Designing a minibinder against a ToxN/AbiQ family toxin

The target is a ToxN/AbiQ family toxin from a type III toxin-antitoxin system in Oscillospiraceae, possibly a single domain of the full protein.

Target sequence: MGVVENGLYTVKDSYFEDFPNKYFMDNKKGNRPYFFTLLDSDGIYWMIPMSKQVDTYRPKIAKEEAKRGKGNCIFYHIGVIAGAERAFSIGDSIPITADYIDSPYTIKEIHYVSRDQKMCRELRSKAMRFLKLVENGKIHTNVNIMAIKKKLLGR

Starting binder, 74 residues: MTQEQKDELRRLLELFKASSSKEEKLSYAKQIAEVFESAGIQNMSLSEIVDEGELTPEQQEFVIQFVERILREN

The two are predicted to dock like this:
């Protein structure tokens, strides 16, 4: 079946073996959840890694909002998944093809797909803004994700 | 980036590498960040290093790797 928008997925360890970089977030042996909201016009899935470590991200968001205004941190977002706060590290988004998607991420044995439309729209908007700045050379990510996208498209 | 900006980055990176103290390395990292800002280049981890004033061995390696990558890529 296709990849469901606003669904959570895991990413195969083979992706990180094929594109090794010490600055990737740890894939936790295939157990890190990623949020899917953006399939770009070139057919690339942009996956947002998630973290339970919300307290790490909260001060980073506050600093960026002090600079840019409330709601204007495009790198990180804190939202609720299954009744608990989670951090979405938009700044660590990775480009993948569908063959690198490992499995649907389940909560209580059910594939989790967010129905919080307000949060999902906000995440999509932030991801699109972030990626536009990366594509335009204004943001340089720790992992050169545009180079990875180029390699994926050249297959 | 202008050639002047690239030359300044190379100079600052060599000073960063040659520094023996965390305080000197952090001062050079801040100057590197200023050159990137003037060139319109942003990176989250470099901003955090400057804002927090923390420079672990891993962050030092990141500064070196990032500057070298940007100089290769222009």

The site on the target takes in a loop from Gly137 to Asn144, a helix bearing Lys60, Lys63, Glu64 and Lys67, the neighbours Phe75 and Tyr76, and another loop carrying Lys22 and Tyr23. The binder faces it with its third and fourth helices and the loop leading into the third. All structures and outcomes here come from computational prediction, and none has been measured. Each step alters the incumbent, the best design so far, and is judged against it.

The Gln42→Phe variant, modelled with the target, is seemingly a stronger binder. This binder loop position makes backbone hydrogen bonds to the target's Lys138 and His140. Phenylalanine keeps them and lays its ring against the target's Phe75, plausibly covering nonpolar surface that glutamine left unused. The binder's Met44 also gains contact with Tyr76, and its Ser47 hydrogen bonds to Lys67. Phe42 is carried forward.

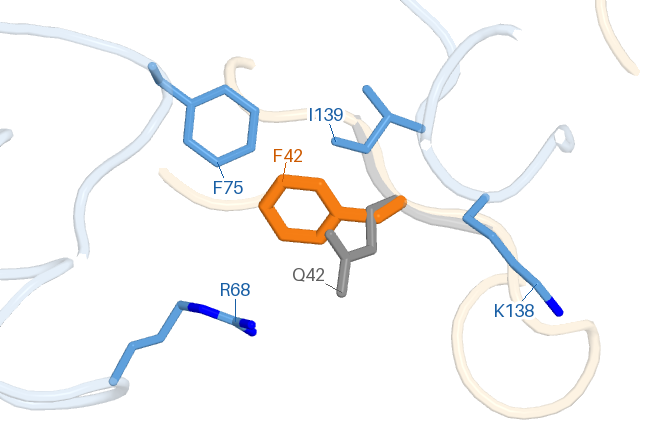
Gln42→Phe beside the target's Arg68, Phe75, Lys138 and Ile139, with the old side chain gray, the new one orange and target residues blue. Dashes in these pictures mark polar contacts in a single prediction; the description keeps to bonds found in a majority of the models.

Following Met44→Gln, the target is predicted to be bound about as well as by the incumbent. This residue, in the binder's third helix, keeps its contact with the target's Phe75 but gives up Tyr76, which the binder's Glu48 now leans against. The binder's Glu52 trades Lys63 for Lys60, and its Glu73 loses a hydrogen bond to Asn144. These changes may roughly cancel, and the incumbent stays.

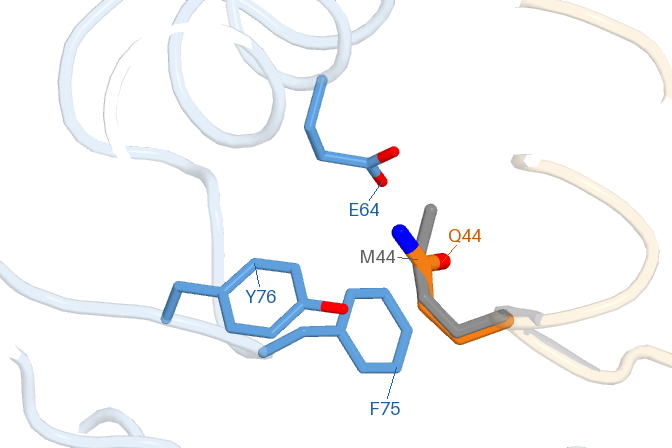
Met44→Gln with the target's Glu64, Phe75 and Tyr76.

What happens to predicted binding with Phe42→Pro is that it falls sharply, and the model can no longer place the binder reliably. Proline removes the ring that met the target's Phe75. It also lacks a backbone NH and constrains the loop, so it probably disrupts the backbone pairing with Lys138 and His140.

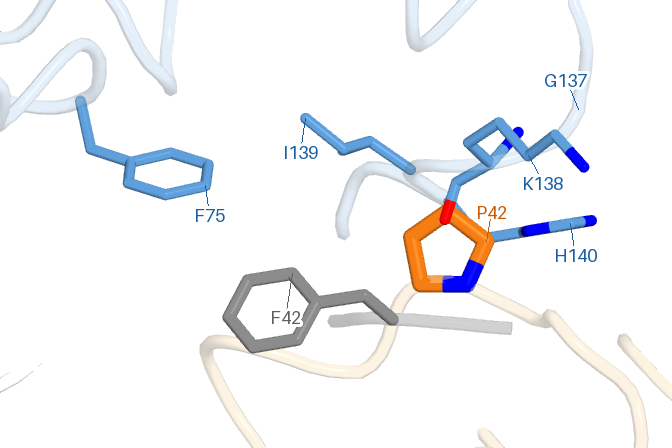
Phe42→Pro, laid onto the earlier design's pose, with the target's Phe75 and Gly137 to His140.

Here's my read on Glu48→Val: probably a large loss in predicted affinity. From the binder's third helix, the glutamate lies along the target's Lys60, forms a salt bridge with it and hydrogen bonds to Tyr76. Valine is short and uncharged and makes no lasting contact, and the Ser47 bond to Lys67 goes too. The spot seems to need reach and a negative charge.

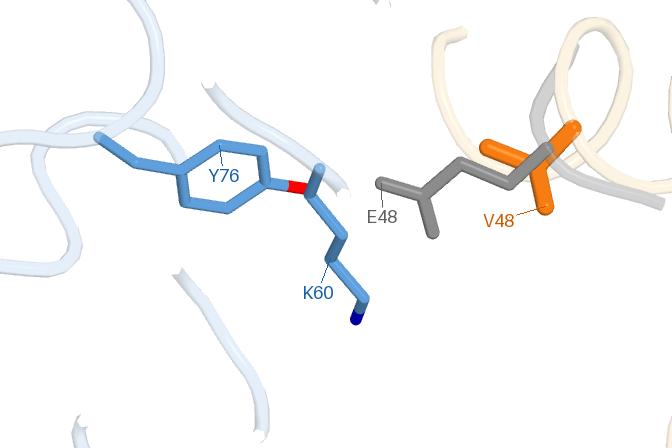
Glu48→Val with the target's Lys60 and Tyr76.

In the model, the Arg69→Thr variant looks like a weaker binder. The arginine extends from the binder's fourth helix to hydrogen bond with the backbone of the target's Thr141 and Asn142. Threonine, presumably too short to cross that gap, holds on to nothing, and the binder's Glu73 lets go of Asn144.

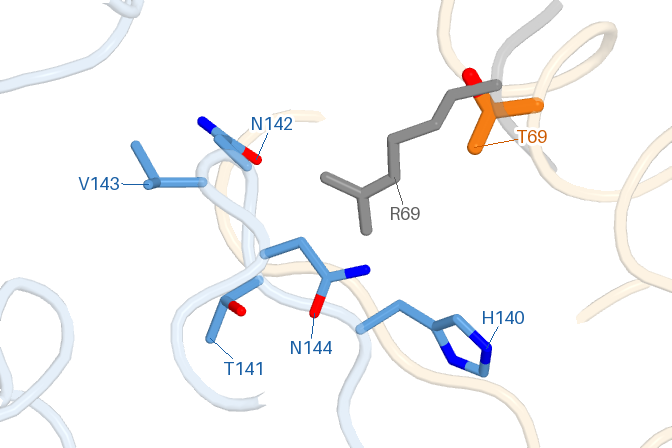
Arg69→Thr with the target's His140 to Asn144.

Following Gly40→Gln and Asn43→Tyr together, the target is expected to be bound far less well, and no trustworthy pose emerges. In the incumbent's loop, Gly40 only grazes the target's Gly137 and Lys138, while Asn43 hydrogen bonds to Asn142 and the His140 backbone. Tyrosine may be too bulky to make those bonds, or the loop may need glycine's flexibility. This step cannot separate the two.

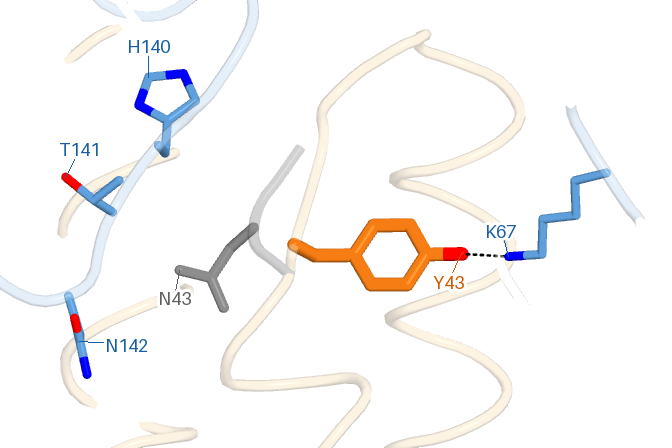
Asn43→Tyr with the target's Lys67, His140, Thr141 and Asn142.

With Arg69→His, predicted binding goes down a long way. Histidine can donate hydrogen bonds, but like threonine it fails to engage the target's Thr141 and Asn142 backbone, which again suggests that arginine's length matters. The binder's Ser47 and Glu73 also lose their bonds to Lys67 and Asn144. Why histidine fares even worse than threonine is not clear from the contacts.

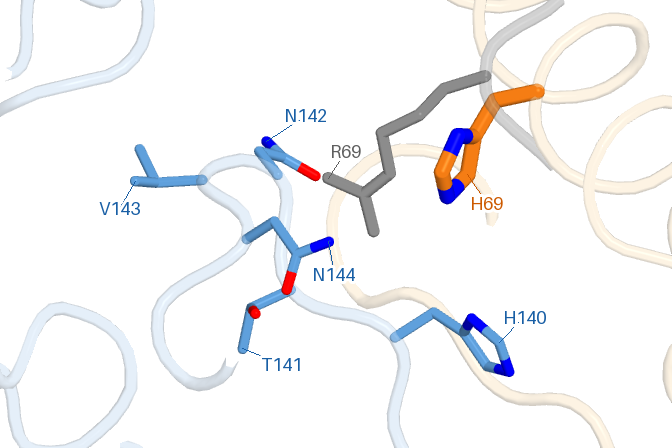
Arg69→His with the target's His140 to Asn144.

My read on Ser47→Ile is a probable large drop in modelled affinity. The serine, in the binder's third helix, hydrogen bonds to the target's Lys67, which isoleucine merely brushes. Elsewhere the binder's Phe42 gains contact with Ile139, Glu52 moves from Lys63 to Lys60, and Glu73 releases Asn144. A branched, greasy side chain may sit poorly beside the lysine, though the contacts hardly account for so large a fall.

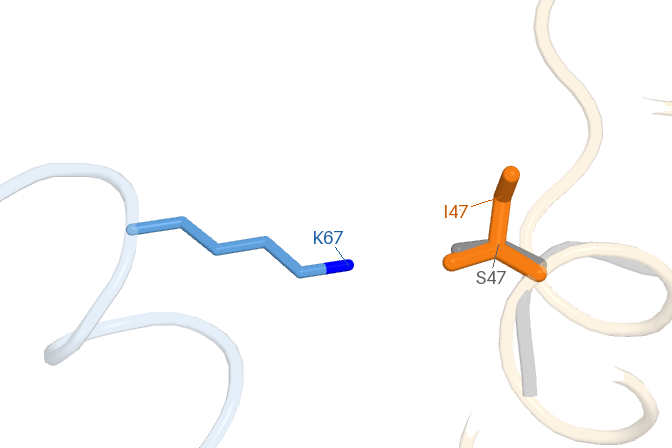
Ser47→Ile with the target's Lys67.

The Phe66→Ser variant is predicted to be a much weaker binder, with no dependable placement on the target. Phe66, in the binder's fourth helix, rests against the target's His140, as do the binder's Ile41 and Ile70. Serine probably leaves a hole in this nonpolar cradle.

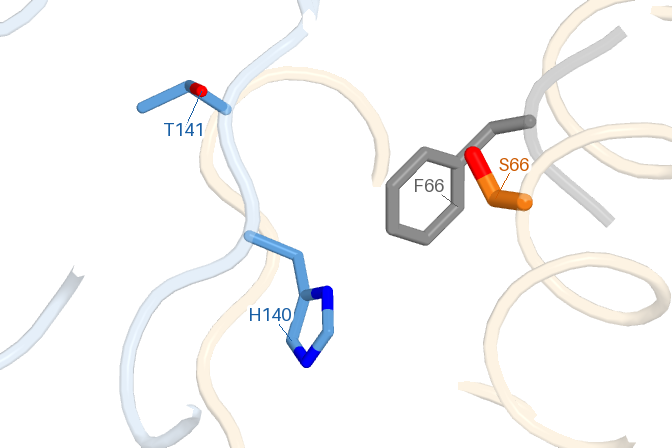
Phe66→Ser with the target's His140 and Thr141.

Following Met44→Gln and Glu52→Asp, the target is predicted to be bound better than by the incumbent. Gln44 again keeps the target's Phe75 and drops Tyr76. Asp52, further along the binder's third helix, retains the salt bridge to Lys63. Since Gln44 alone made no real difference, the gain points to Asp52 or to the combination. The shorter acid may hold that bridge more steadily, but the contacts show no clear cause. Both swaps are carried forward.

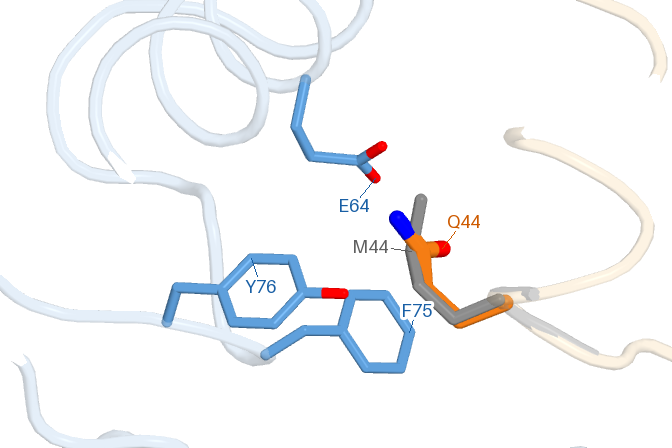
Met44→Gln with the target's Glu64, Phe75 and Tyr76.

What Glu61→Lys does to computed binding is lower it. In the incumbent, this residue of the binder's fourth helix only skims the target's Lys22 and Tyr23, though it formed a salt bridge with Lys22 in the starting design. Lysine stays in faint contact with Tyr23 alone, and a new hydrogen bond from the binder's Gln65 to Tyr23 does not compensate. Repulsion from Lys22 is the likely cost.

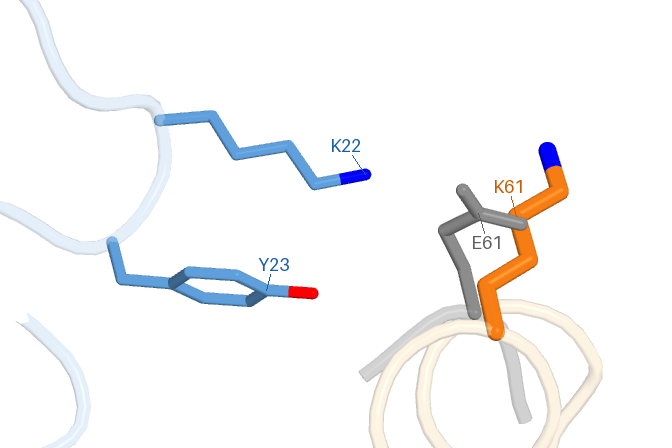
Glu61→Lys with the target's Lys22 and Tyr23.

Here's how I read Asn43→Val: probably a steep loss in predicted affinity. Valine cannot make asparagine's side-chain hydrogen bonds to the target's Asn142 and His140 backbone, and the binder shifts. Its Phe42 picks up Ile139, and Gln44 leaves Phe75 for Thr141 and the His140 backbone, while Ile41 comes off His140 and Glu48 no longer lies along Lys60. Asn43 appears to set the register of the loop.

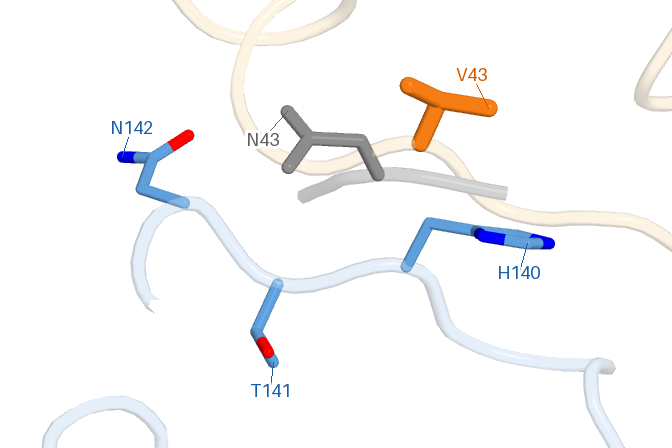
Asn43→Val with the target's His140, Thr141 and Asn142.

Modelled with the target, the Phe62→Asn variant seems a far weaker binder, and its position becomes uncertain. The phenylalanine, in the binder's fourth helix, nestles against the target's Tyr23 and Asn142, spanning separate loops of the site. A small polar amide presumably cannot fill that space.

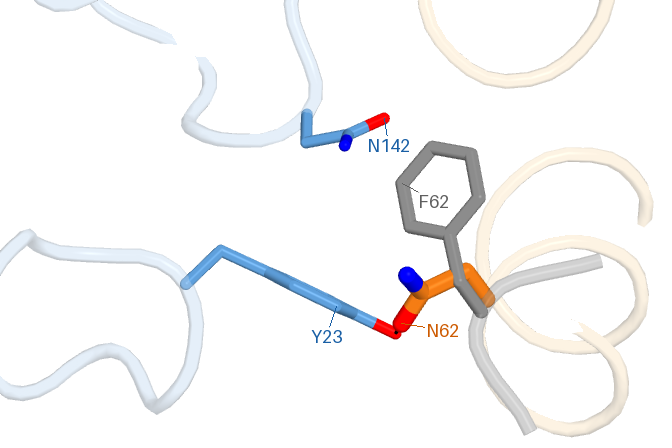
Phe62→Asn with the target's Tyr23 and Asn142.

After Gln65→Asp, the target is expected to be bound more tightly than by the incumbent. The glutamine, in the binder's fourth helix, hardly reaches the target's Tyr23. Aspartate sits against that residue, hydrogen bonds to it and forms a salt bridge with Lys22, and the binder's Glu61 regains its own bridge to Lys22. Negative charge seems to suit this corner, in keeping with the Glu61→Lys result. Asp65 is carried forward.

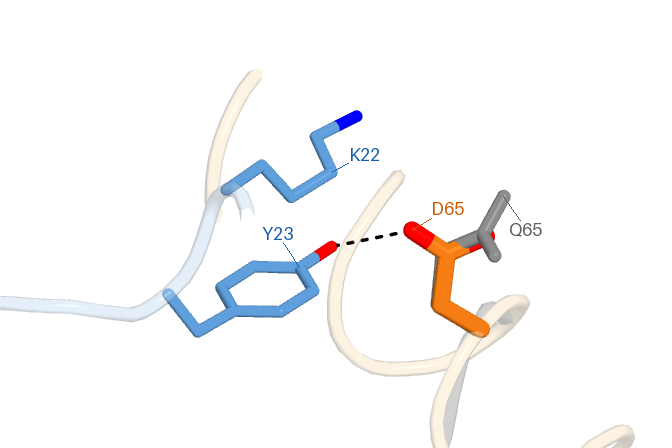
Gln65→Asp with the target's Lys22 and Tyr23.

With Asp52→Ser and Phe66→Gly together, predicted binding drops heavily. Ser52 loses the salt bridge to the target's Lys63, and Gly66 has almost no contact with His140. The binder's Ile41 also leaves His140, while Arg69 turns toward that histidine and abandons the Asn142 backbone. A regained bond from Ser47 to Lys67 is no rescue. The earlier Phe66→Ser result makes the missing ring a suspect, but either swap could contribute.

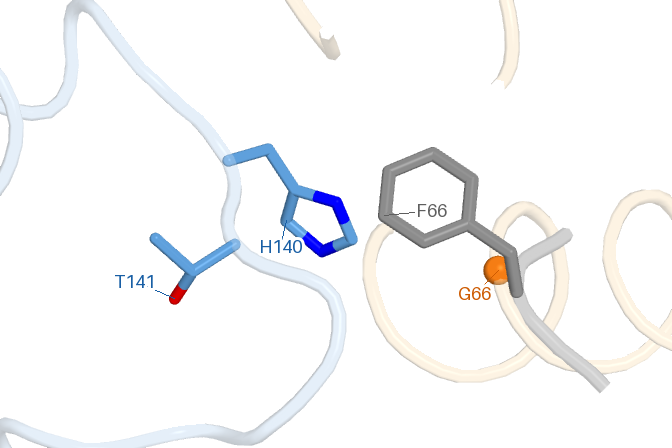
Phe66→Gly with the target's His140 and Thr141.

My read on Asp65→Asn with Glu73→Gln is a probable loss in predicted affinity. Both swaps turn an acid in the binder's fourth helix into a neutral amide. Asn65 keeps the hydrogen bond to the target's Tyr23 but loses the snug fit against it and the salt bridge to Lys22. Gln73 loses the hydrogen bond to Asn144, while the binder's Ser47 again finds Lys67. The lost charge near Lys22 is a plausible cause, though neither swap is isolated.

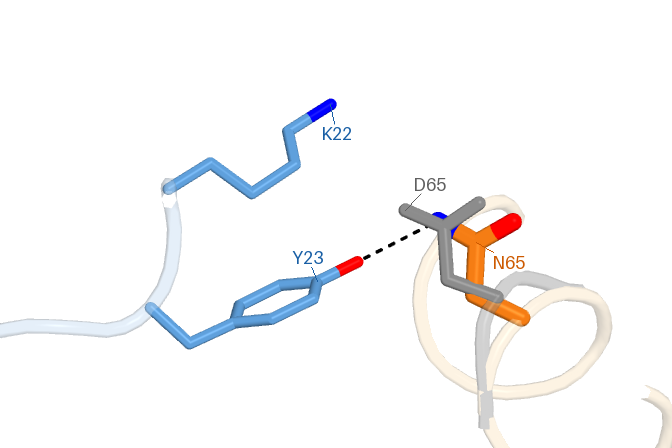
Asp65→Asn with the target's Lys22 and Tyr23.

The best design overall carries Gln42→Phe, Met44→Gln, Glu52→Asp and Gln65→Asp. It is predicted to bind far better than the starting design, with a confidently modelled interface.

Final binder: MTQEQKDELRRLLELFKASSSKEEKLSYAKQIAEVFESAGIFNQSLSEIVDDGELTPEQQEFVIDFVERILREN

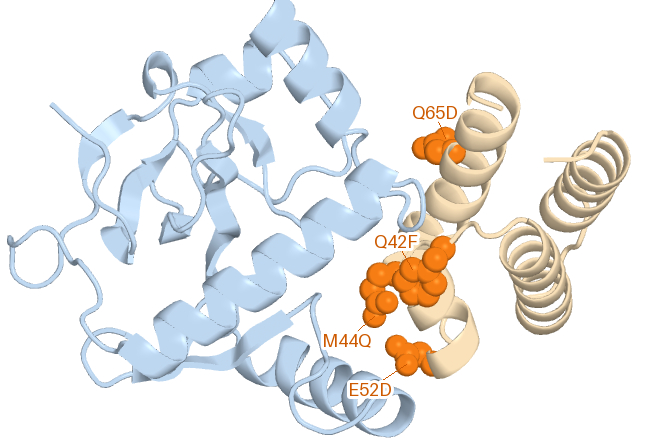
The whole final complex, with the target pale blue, the binder pale orange and the side chains that differ from the start as orange spheres.

The predictions favor a binder that grips the target's His140 to Asn144 stretch with both hydrogen bonds and nonpolar contact. On the binder, that means asparagine at 43 and a long arginine at 69 to reach the target backbone, supported by Ser45 at Asn142 and Glu73 at Asn144. It also means aromatic rings at 42 against Phe75, at 62 against Tyr23 and Asn142, and at 66 against His140, where Ile41 and Ile70 complete the cradle. Position 44 accepts methionine or glutamine.

Around that core, the predictions favor binder acids facing the target's lysines: Glu48 for Lys60 and the adjacent Tyr76, Asp51 for Lys67, Asp52 for Lys63, and Glu61 and Asp65 for Lys22. The roles of Ile41, Ser45, Asp51 and Ile70 rest on modelled contacts alone, since they are never varied. The predictions argue against proline at 42, branched nonpolar side chains at 43, 47 or 48, small replacements for the rings at 62 and 66, shorter residues at 69, and positive charge facing Lys22.